Minibinder edits against a Massilia fimbrial protein

Target, a fimbrial protein from Massilia (possibly one domain of it): MKNLRPTKLLRPLAVQLGITCCAVMLPASASAANFYSGAHCVPVNGTPVYVDGMVQNASTTSELRVNCPVITDGTRGLEKAGVRVIDYSAASNVFCTLISRSSAARAYAAPRIESSGRGGAQNLDSVGVNGGGAGYRTYFNCVIPRKAPTEQSSGIEAYFALEPL

Starting design, a 65-residue minibinder: SKDDFLDVIQQEYGWDEFVEYVRRLAEESEDGEVYFNYEKEDDGYDYRLYFDENDNLVIDRVRRQ

The predicted pose of the binder on its target:
Amino acid sequence: MKNLRPTKLLRPLAVQLGITCCAVMLPASASAANFYSGAHCVPVNGTPVYVDGMVQNASTTSELRVNCPVITDGTRGLEKAGVRVIDYSAASNVFCTLISRSSAARAYAAPRIESSGRGGAQNLDSVGVNGGGAGYRTYFNCVIPRKAPTEQSSGIEAYFALEPL
Amino acid sequence: SKDDFLDVIQQEYGWDEFVEYVRRLAEESEDGEVYFNYEKEDDGYDYRLYFDENDNLVIDRVRRQ
Repeated sequence: MKNLRPTKLLRPLAVQLGITCCAVMLPASASAANFYSGAHCVPVNGTPVYVDGMVQNASTTSELRVNCPVITDGTRGLEKAGVRVIDYSAASNVFCTLISRSSAARAYAAPRIESSGRGGAQNLDSVGVNGGGAGYRTYFNCVIPRKAPTEQSSGIEAYFALEPL
Repeated sequence: SKDDFLDVIQQEYGWDEFVEYVRRLAEESEDGEVYFNYEKEDDGYDYRLYFDENDNLVIDRVRRQ
């Protein structure tokens, strides 16, 4: 396993300026969210099952990791996003992280979102990411727990992303 | 199989665990920044990591001094 090691700070930086911004009444961006079926999610590790427009994990031994791609116009990242997950696992949750990566090696990772309890379908909301624009790849990275023998499969039903205008 | 820094995060750590690891390091930093060296990319670059106003982990590839 490769170790990632932090280096010492080589460039002490930088004053954070706190600026209070008074809102001007700007036209609201009324962009409709783009919605995607879980069938768009592609495996990173594990074996998916695609049923009824969803991706599921039917494995009794391993978790399933997927990337669920989002298409952006590429100018100003995402205002917000979310995932409708299916959580039938008593032992573990479904969790997702919204990621935006560029070919110039800049990346943004939002705080993870996670199902709670065992309640079947749950809508999970993510803060947006500041990535986007030319060369960015945006996706949810999700982890779907294994299926205990007596449980139903957990999975990703659908997800959405909202771009600002 | 591409083996760059960002793929290593996803494959060996998981995004969620890596973000929390960096958060702990950044809390000890005076300016909130953390630098990583990824030995397999021997090309004169480091990675500068910090949290932005939306609490996103930002990962910048920067030229090593």

The site centred on the target's strand from Ala107 to Ala109, which paired with the binder's third strand. Beside it, the binder's helices covered a sheet bearing the target's Phe95, Thr97, Ile99 and Asn141. The target's Arg101, Arg106 and Arg112 supplied positive charge, and its residues near the N-terminus made further contacts with the starting design. All structures and outcomes here were computed, so experiments might show different effects on binding.

Mutant 1. The binder's glutamate 12 was changed to arginine, valine 22 to phenylalanine and aspartate 60 to glutamate. Glu12 had grazed the target's Met1 and Lys2, Val22 had no stable contact, and Asp60 formed a salt bridge with the target's Arg106. The mutant ranked far worse than the starting design and could not be placed reliably. A bulky ring may have disturbed the fold, or the longer acid the salt bridge, but the edits could not be separated.

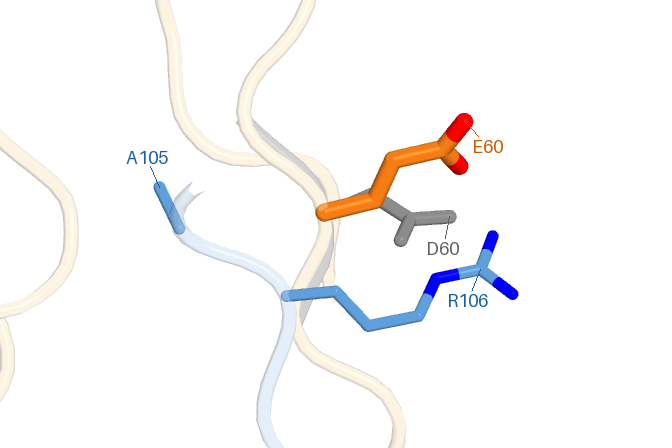
Aspartate 60 to glutamate, overlaid on the earlier pose near the target's Ala105 and Arg106, with the old side chain gray, the new one orange and target residues blue. Dashes in these pictures mark polar contacts in a single prediction; only those that persist from model to model count as bonds in the text.

Mutant 2. Glutamate 12 became aspartate, leucine 25 phenylalanine and aspartate 31 methionine. Glu12 had skimmed the target's Met1 and Lys2, Leu25 rested on its Pro6, and Asp31 brushed its Arg11 and Pro12. This combination scored far below the starting design, with no dependable pose. Such light original contacts offered little explanation for so large a drop.

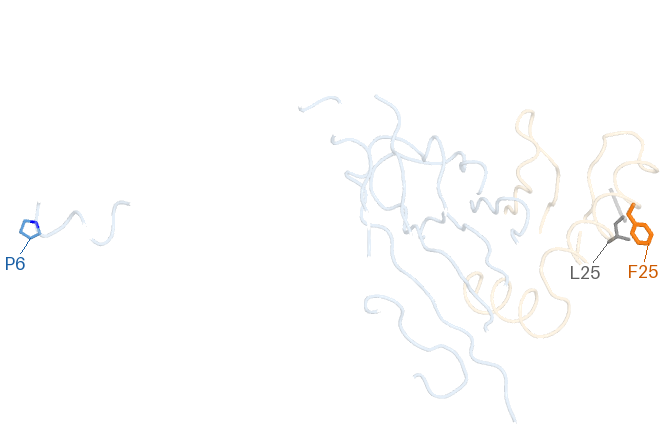
Leucine 25 to phenylalanine beside the target's Pro6.

Mutant 3. The edits were lysine 2 to leucine, glutamate 12 to arginine and glutamate 30 to proline. Of the old residues, only Glu12 reached the target, faintly, at Met1 and Lys2. The mutant ranked better and became the best design so far. In a shifted pose, Leu2 lay against the target's Ser103, Ala105 and Arg106, while Arg12 and Pro30 made no lasting contact. The binder's Asp3 gained a backbone hydrogen bond to the target's Arg101, though its Ile59 and Arg61 lost packing. Leucine plausibly anchored the first helix without adding positive charge near the arginines, but it was not tested alone.

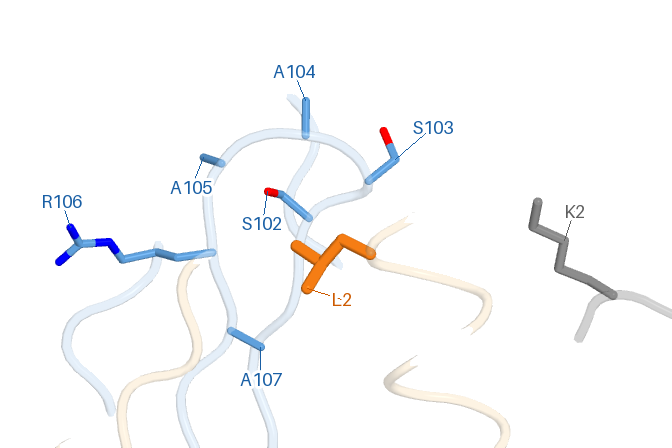
Lysine 2 to leucine by the target's Ser102 to Ala107, with the old binder overlaid on the new pose.

Mutant 4. Glutamine 10, in the first helix, was changed to glutamate. It had touched the target's Val44 and hydrogen-bonded to Asn67 and Tyr139. Predicted affinity increased greatly, and the edit was carried forward. Glu10 kept those hydrogen bonds, packed against Tyr139 rather than Val44, and added a salt bridge to the target's Arg101. Glutamate has nearly the shape of glutamine, so the gain probably came from adding a complementary charge where the side chain already fitted.

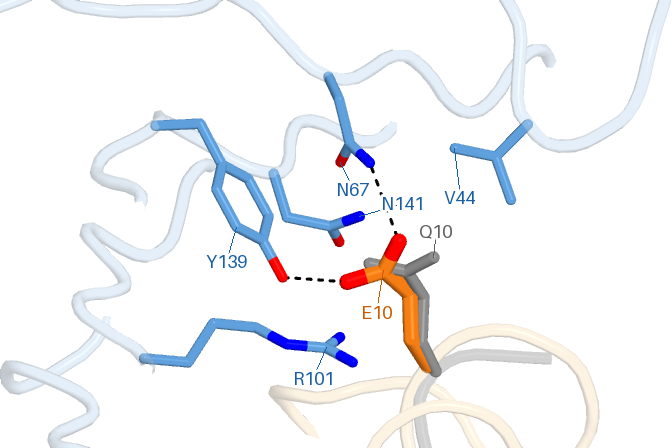
Glutamine 10 to glutamate among the target's Val44, Asn67, Arg101, Tyr139 and Asn141, shown in the new pose.

Mutant 5. Glutamate 10 went to valine and tryptophan 15 to tyrosine. Glu10 had bonded to the target's Asn67, Arg101 and Tyr139, and Trp15 covered its Thr97, Ile99, Ala109 and Asn141. The modelled interface deteriorated sharply against the best design so far. The binder moved, leaving Val10 on the target's Ile99 and Tyr15 on its Arg112. Valine cannot make glutamate's polar bonds, and tyrosine had left the tryptophan's patch, so either edit could have contributed.

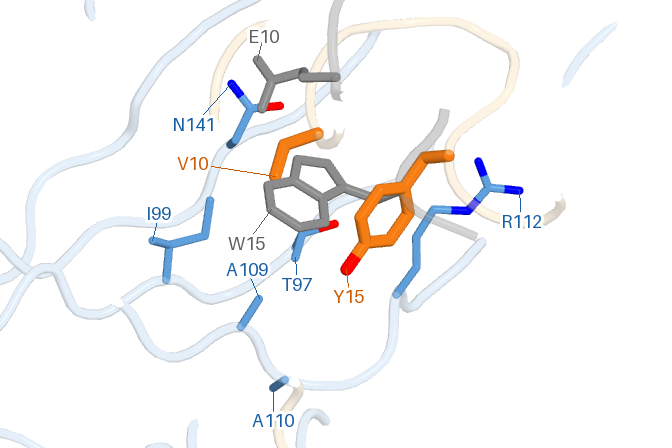
Tryptophan 15 to tyrosine and glutamate 10 to valine, shown in the new pose with the target's Thr97, Ile99, Ala109, Arg112 and Asn141.

Mutant 6. Leucine 25 was changed to glutamate and aspartate 52 to glutamine. Leu25 by now had no persistent target contact, and Asp52 only brushed the target's Tyr108 and Asn130. The mutant ranked about level with the best design so far and was not kept. Gln52 hydrogen-bonded to Asn130, Glu25 stayed clear of the target, and the binder's Asp16 lost its salt bridge to Arg112. Small gains and losses may have cancelled.

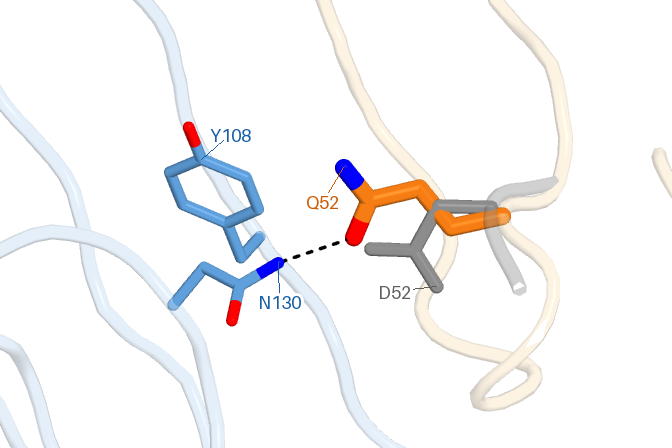
Aspartate 52 to glutamine near the target's Tyr108 and Asn130.

Mutant 7. Valine 19 became glutamate and phenylalanine 36 methionine. Val19 had just reached the target's Ala109, and Phe36 had no regular partner on the target. Predicted affinity was essentially unchanged, and neither edit was retained. Glu19 grazed the target from Ala109 to Arg112 without forming a salt bridge, and Met36 remained out of contact. An acid that merely approached an arginine apparently added little.

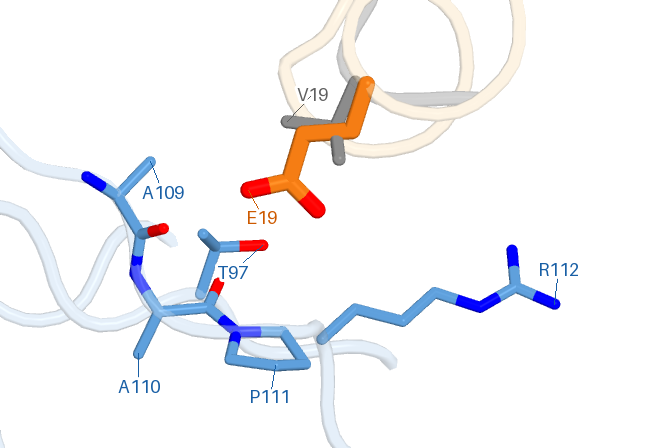
Valine 19 to glutamate near the target's Thr97 and Ala109 to Arg112.

Mutant 8. The edits were aspartate 16 to serine and asparagine 54 to isoleucine. Asp16 had packed against the target's Phe95 and Arg112, with a salt bridge to the latter, while Asn54 skimmed its Pro111 and Val127. This mutant scored above the best design so far and replaced it. Ser16 kept the packing and hydrogen-bonded to Arg112, and Ile54 only grazed the target's Val127, Gly128 and Asn130. The binder's Glu17 gained a salt bridge to the target's Arg65, and its Asn56 added contacts with Tyr108 and Asn130. A small neutral side chain may have sat more comfortably beside Phe95, although neither edit was isolated.

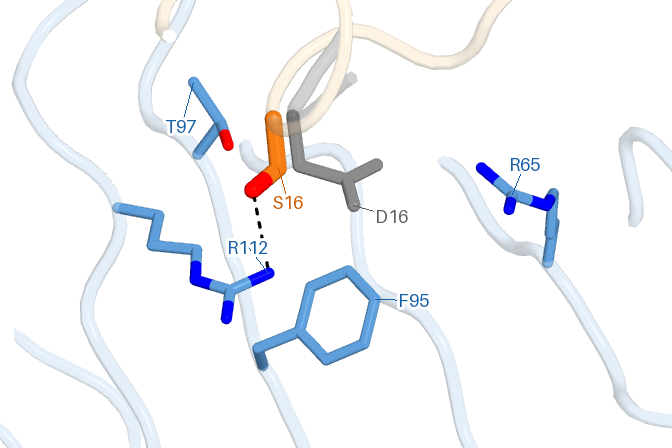
Aspartate 16 to serine with the target's Arg65, Phe95, Thr97 and Arg112.

Mutant 9. Tryptophan 15 was changed to isoleucine, tyrosine 50 to leucine and valine 58 to isoleucine. Trp15 had spanned the target's Thr97, Ile99, Ala109 and Asn141, Tyr50 brushed its Arg106, and Val58 lay against Arg106 and Tyr108. The mutant ranked worse than the best design so far. Ile15 reached only Ile99 and Asn141, Leu50 lost contact, and Ile58 kept valine's partners. The pose shifted, and the binder's Glu10 lost its bonds to Asn67 and Arg101. Together with mutant 5, this suggested that tryptophan's broad ring helped seat the helices.

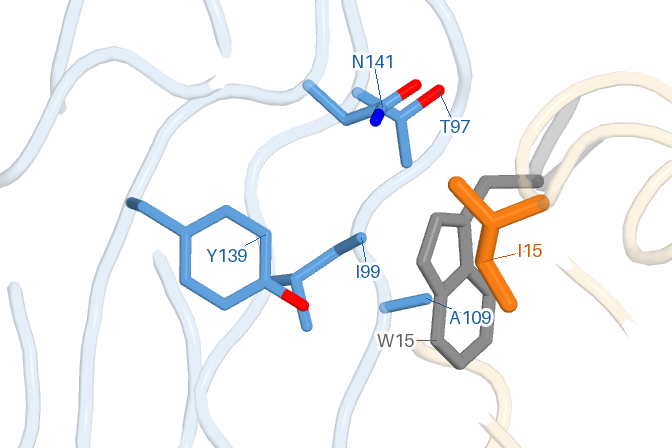
Tryptophan 15 to isoleucine over the target's Thr97, Ile99, Ala109, Tyr139 and Asn141.

Mutant 10. Leucine 57, whose backbone hydrogen-bonded to that of the target's Ala109, was changed to glutamine. Predicted affinity decreased steeply from the best design so far, and no trustworthy pose emerged. Glutamine can make the same backbone bond, so the side chain was the likely cause. A polar group here may have destabilized the packing that held the third strand in place.

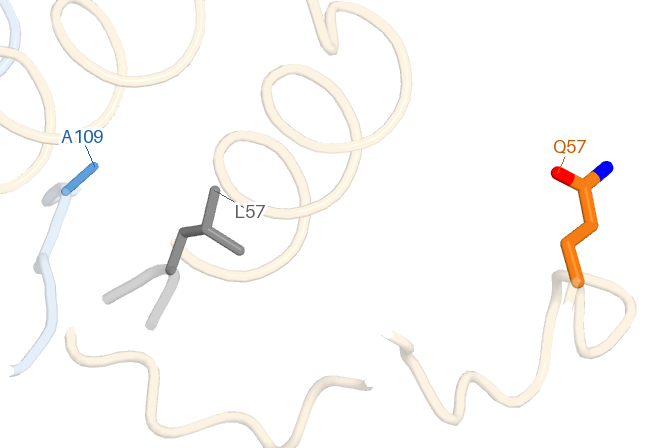
Leucine 57 to glutamine, overlaid on the earlier pose beside the target's Ala109.

Mutant 11. Arginine 48, in the second strand, became histidine. Its positive charge had sat close to the target's Arg106. The mutant scored far below the best design so far, and its placement was uncertain. Removing a repulsion would ordinarily help, so the contacts did not explain the result. Arg48 may have supported the binder's own structure.

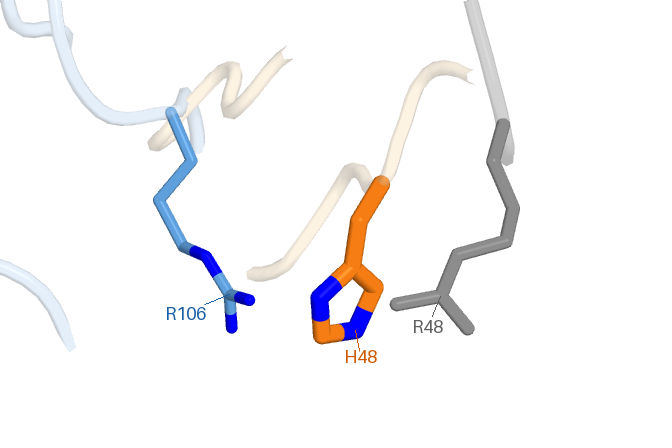
Arginine 48 to histidine, overlaid on the earlier pose near the target's Arg106.

Mutant 12. Leucine 57 went to methionine and arginine 61 to lysine. Leu57 had paired through its backbone with the target's Ala109, and Arg61 lightly touched its Ala105. The ranking hardly moved, and the best design so far stood. Met57 preserved the pairing and packed against Ala109, while Lys61 made no stable contact. A flexible hydrophobic chain of about leucine's size seemed acceptable where glutamine had not been.

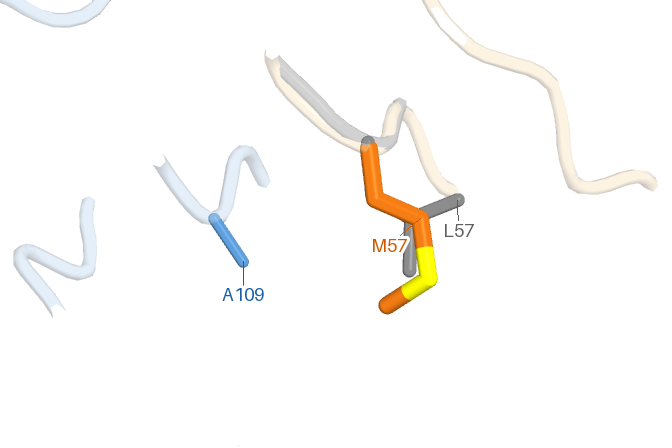
Leucine 57 to methionine beside the target's Ala109.

Mutant 13. Aspartate 7, which formed a salt bridge with the target's Arg101, was changed to arginine. The mutant ranked far worse than the best design so far and gave no reliable complex. The charge reversal probably replaced attraction with repulsion, at an arginine that the binder's Asp3 and Glu10 also engaged.

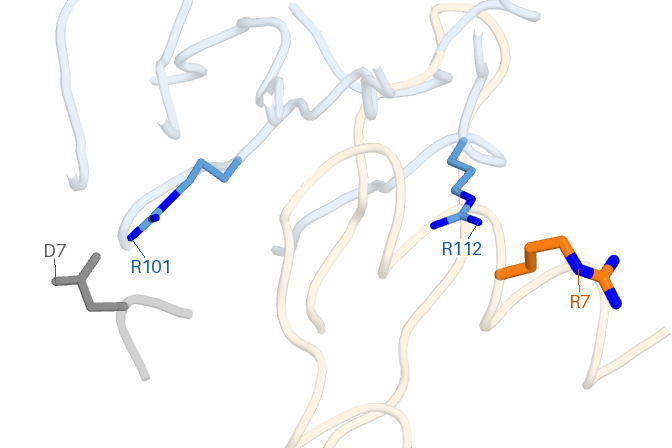
Aspartate 7 to arginine, overlaid on the earlier pose with the target's Arg101 and Arg112.

Mutant 14. The edits were leucine 2 to phenylalanine, aspartate 55 to serine and leucine 57 to phenylalanine. Leu2 had rested on the target's Ser103 and Arg106, Asp55 on its Pro111, and Leu57 paired with its Ala109. The modelled interface deteriorated relative to the best design so far. Phe2 spread across Ser103 to Arg106, Ser55 only grazed Ala109 and Pro111, and Phe57 kept the pairing while packing against Ala109. The binder's Trp15 lost Thr97 and Ala109, perhaps crowded out by the ring at 57.

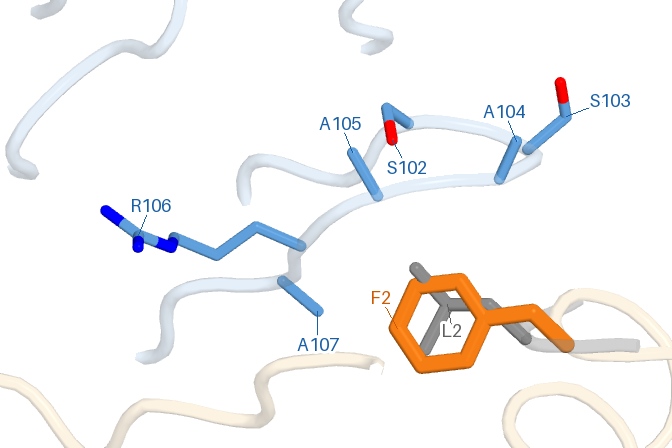
Leucine 2 to phenylalanine by the target's Ser102 to Ala107.

Mutant 15. Serine 16 became tyrosine, aspartate 52 asparagine and leucine 57 valine. Ser16 had touched the target's Phe95 and hydrogen-bonded to its Arg112, Asp52 now bonded to its Asn130, and Leu57 paired with its Ala109. Predicted affinity fell far below that of the best design so far. Tyr16 lay against the target's Arg112 and Val143, without the hydrogen bond or Phe95, and Asn52 merely brushed Tyr108 and Asn130. Val57 stayed paired and packed against Ala109. Tyrosine may have been too large, or valine too short to support the strand.

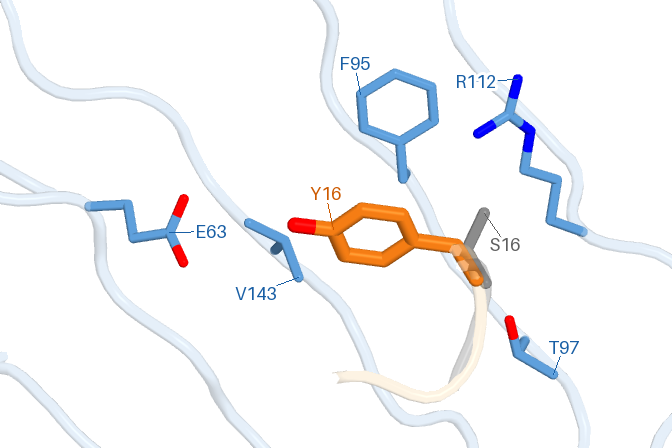
Serine 16 to tyrosine, shown in the new pose with the target's Glu63, Phe95, Thr97, Arg112 and Val143.

Mutant 16. Leucine 2 was changed to aspartate, aspartate 52 to alanine and aspartate 55 to glutamate. Leu2 had packed against the target's Ser103 and Arg106, Asp52 bonded to its Asn130, and Asp55 touched its Pro111. The mutant scored below the best design so far. The pose moved, and Asp2 and Ala52 lost contact, while Glu55 stayed on Pro111. Despite the nearby Arg106, an acid at position 2 apparently could not replace leucine's packing, though the missing bond at 52 may also have mattered.

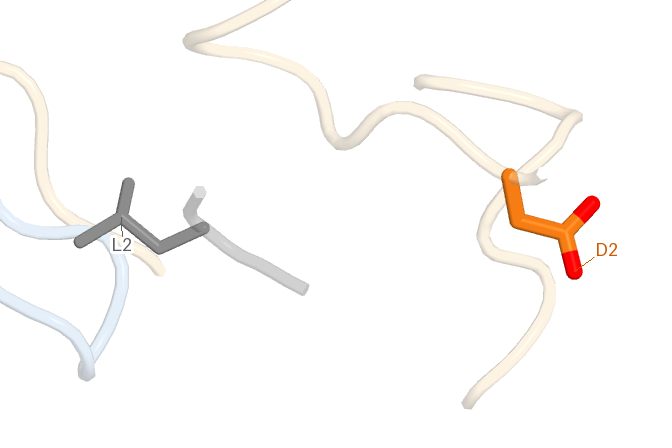
Leucine 2 to aspartate, shown in the new pose with no target residue near enough to draw.

Mutant 17. Leucine 2 and leucine 6 each went to phenylalanine. Leu2 had lain against the target's Ser103 and Arg106, and Leu6 against its Arg101 and Ala107. The result ranked far worse than the best design so far, and neither ring held a contact with the target. Phe2 had reached the target in mutant 14, so the bulk at position 6, or of both rings together, may have kept the helix from settling.

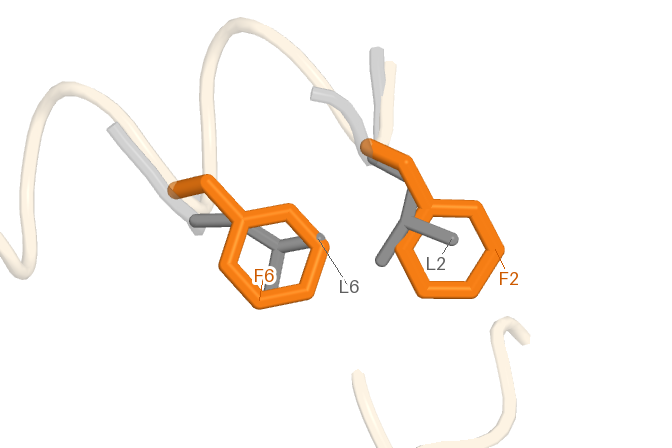
Leucine 2 and leucine 6 to phenylalanine, shown in the new pose with no target residue within drawing range.

Mutant 18. Glutamate 53 became leucine and asparagine 56 valine. Glu53 had no lasting target contact, whereas Asn56 packed against the target's Tyr108, Ala109 and Val129 and hydrogen-bonded to the backbone of Gly128 and Asn130. The mutant scored far below the best design so far, with no credible pose. Valine has no side-chain amide to bond with that loop, making position 56 the likelier cause.

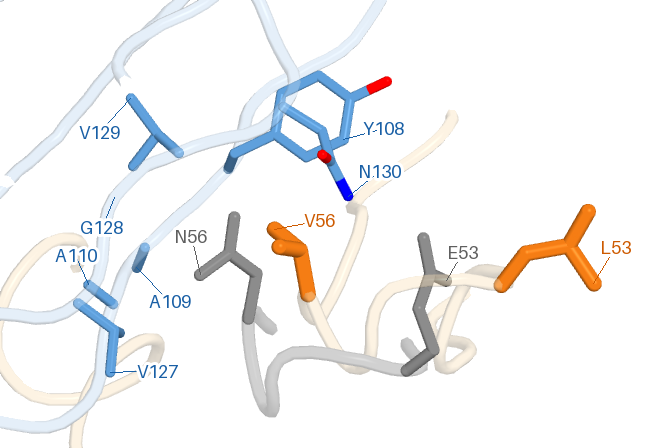
Asparagine 56 to valine and glutamate 53 to leucine, overlaid on the earlier pose with the target's Tyr108 to Ala110 and Val127 to Asn130.

Mutant 19. Valine 19 was changed to methionine and leucine 57 to proline. Val19 had grazed the target's Ala109, and Leu57 paired with its backbone. The modelled interface deteriorated greatly against the best design so far. Met19 made no stable contact, while Pro57 packed against Ala109 and kept a backbone hydrogen bond. The binder's Trp15, Asp55 and Asn56 lost packing against Ala109, Pro111 and Tyr108, respectively. Proline lacks a backbone NH and fits strands poorly, so it probably distorted this edge.

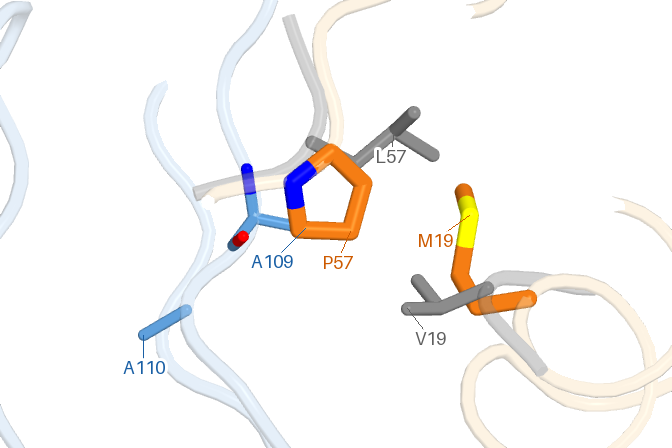
Leucine 57 to proline and valine 19 to methionine near the target's Ala109 and Ala110.

Mutant 8 was the best design overall, ranking far better than the start with a confidently predicted interface. It carried lysine 2 to leucine, glutamine 10 to glutamate, glutamate 12 to arginine, aspartate 16 to serine, glutamate 30 to proline and asparagine 54 to isoleucine.

Final design: SLDDFLDVIEQRYGWSEFVEYVRRLAEESPDGEVYFNYEKEDDGYDYRLYFDEIDNLVIDRVRRQ

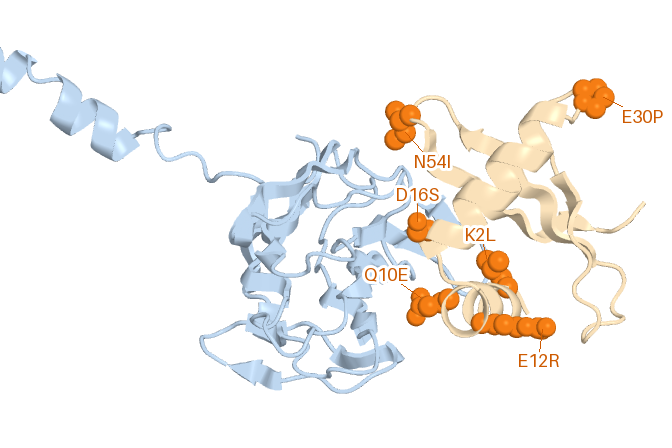
The whole final complex, with the target pale blue, the binder pale orange and side chains that differ from the start as orange spheres.

The predictions favored a binder whose first helix surrounded the target's Arg101 with acids at positions 3, 7 and 10, the clearest single gain being Glu10, which also bonded to the target's Asn67 and Tyr139. They also favored a third strand paired with the target's Ala107 and Ala109, with leucine or methionine at 57. Evidence from combined edits pointed to leucines at 2 and 6, tryptophan at 15 over the target's Ile99, a small polar residue at 16, and asparagine at 56 against the target's loop around Gly128. They disfavored positive charge at 7, histidine in place of Arg48, and glutamine at 57. With less certainty, they also disfavored proline, valine or phenylalanine at 57, smaller side chains at 15, and aromatic bulk at 6 or 16.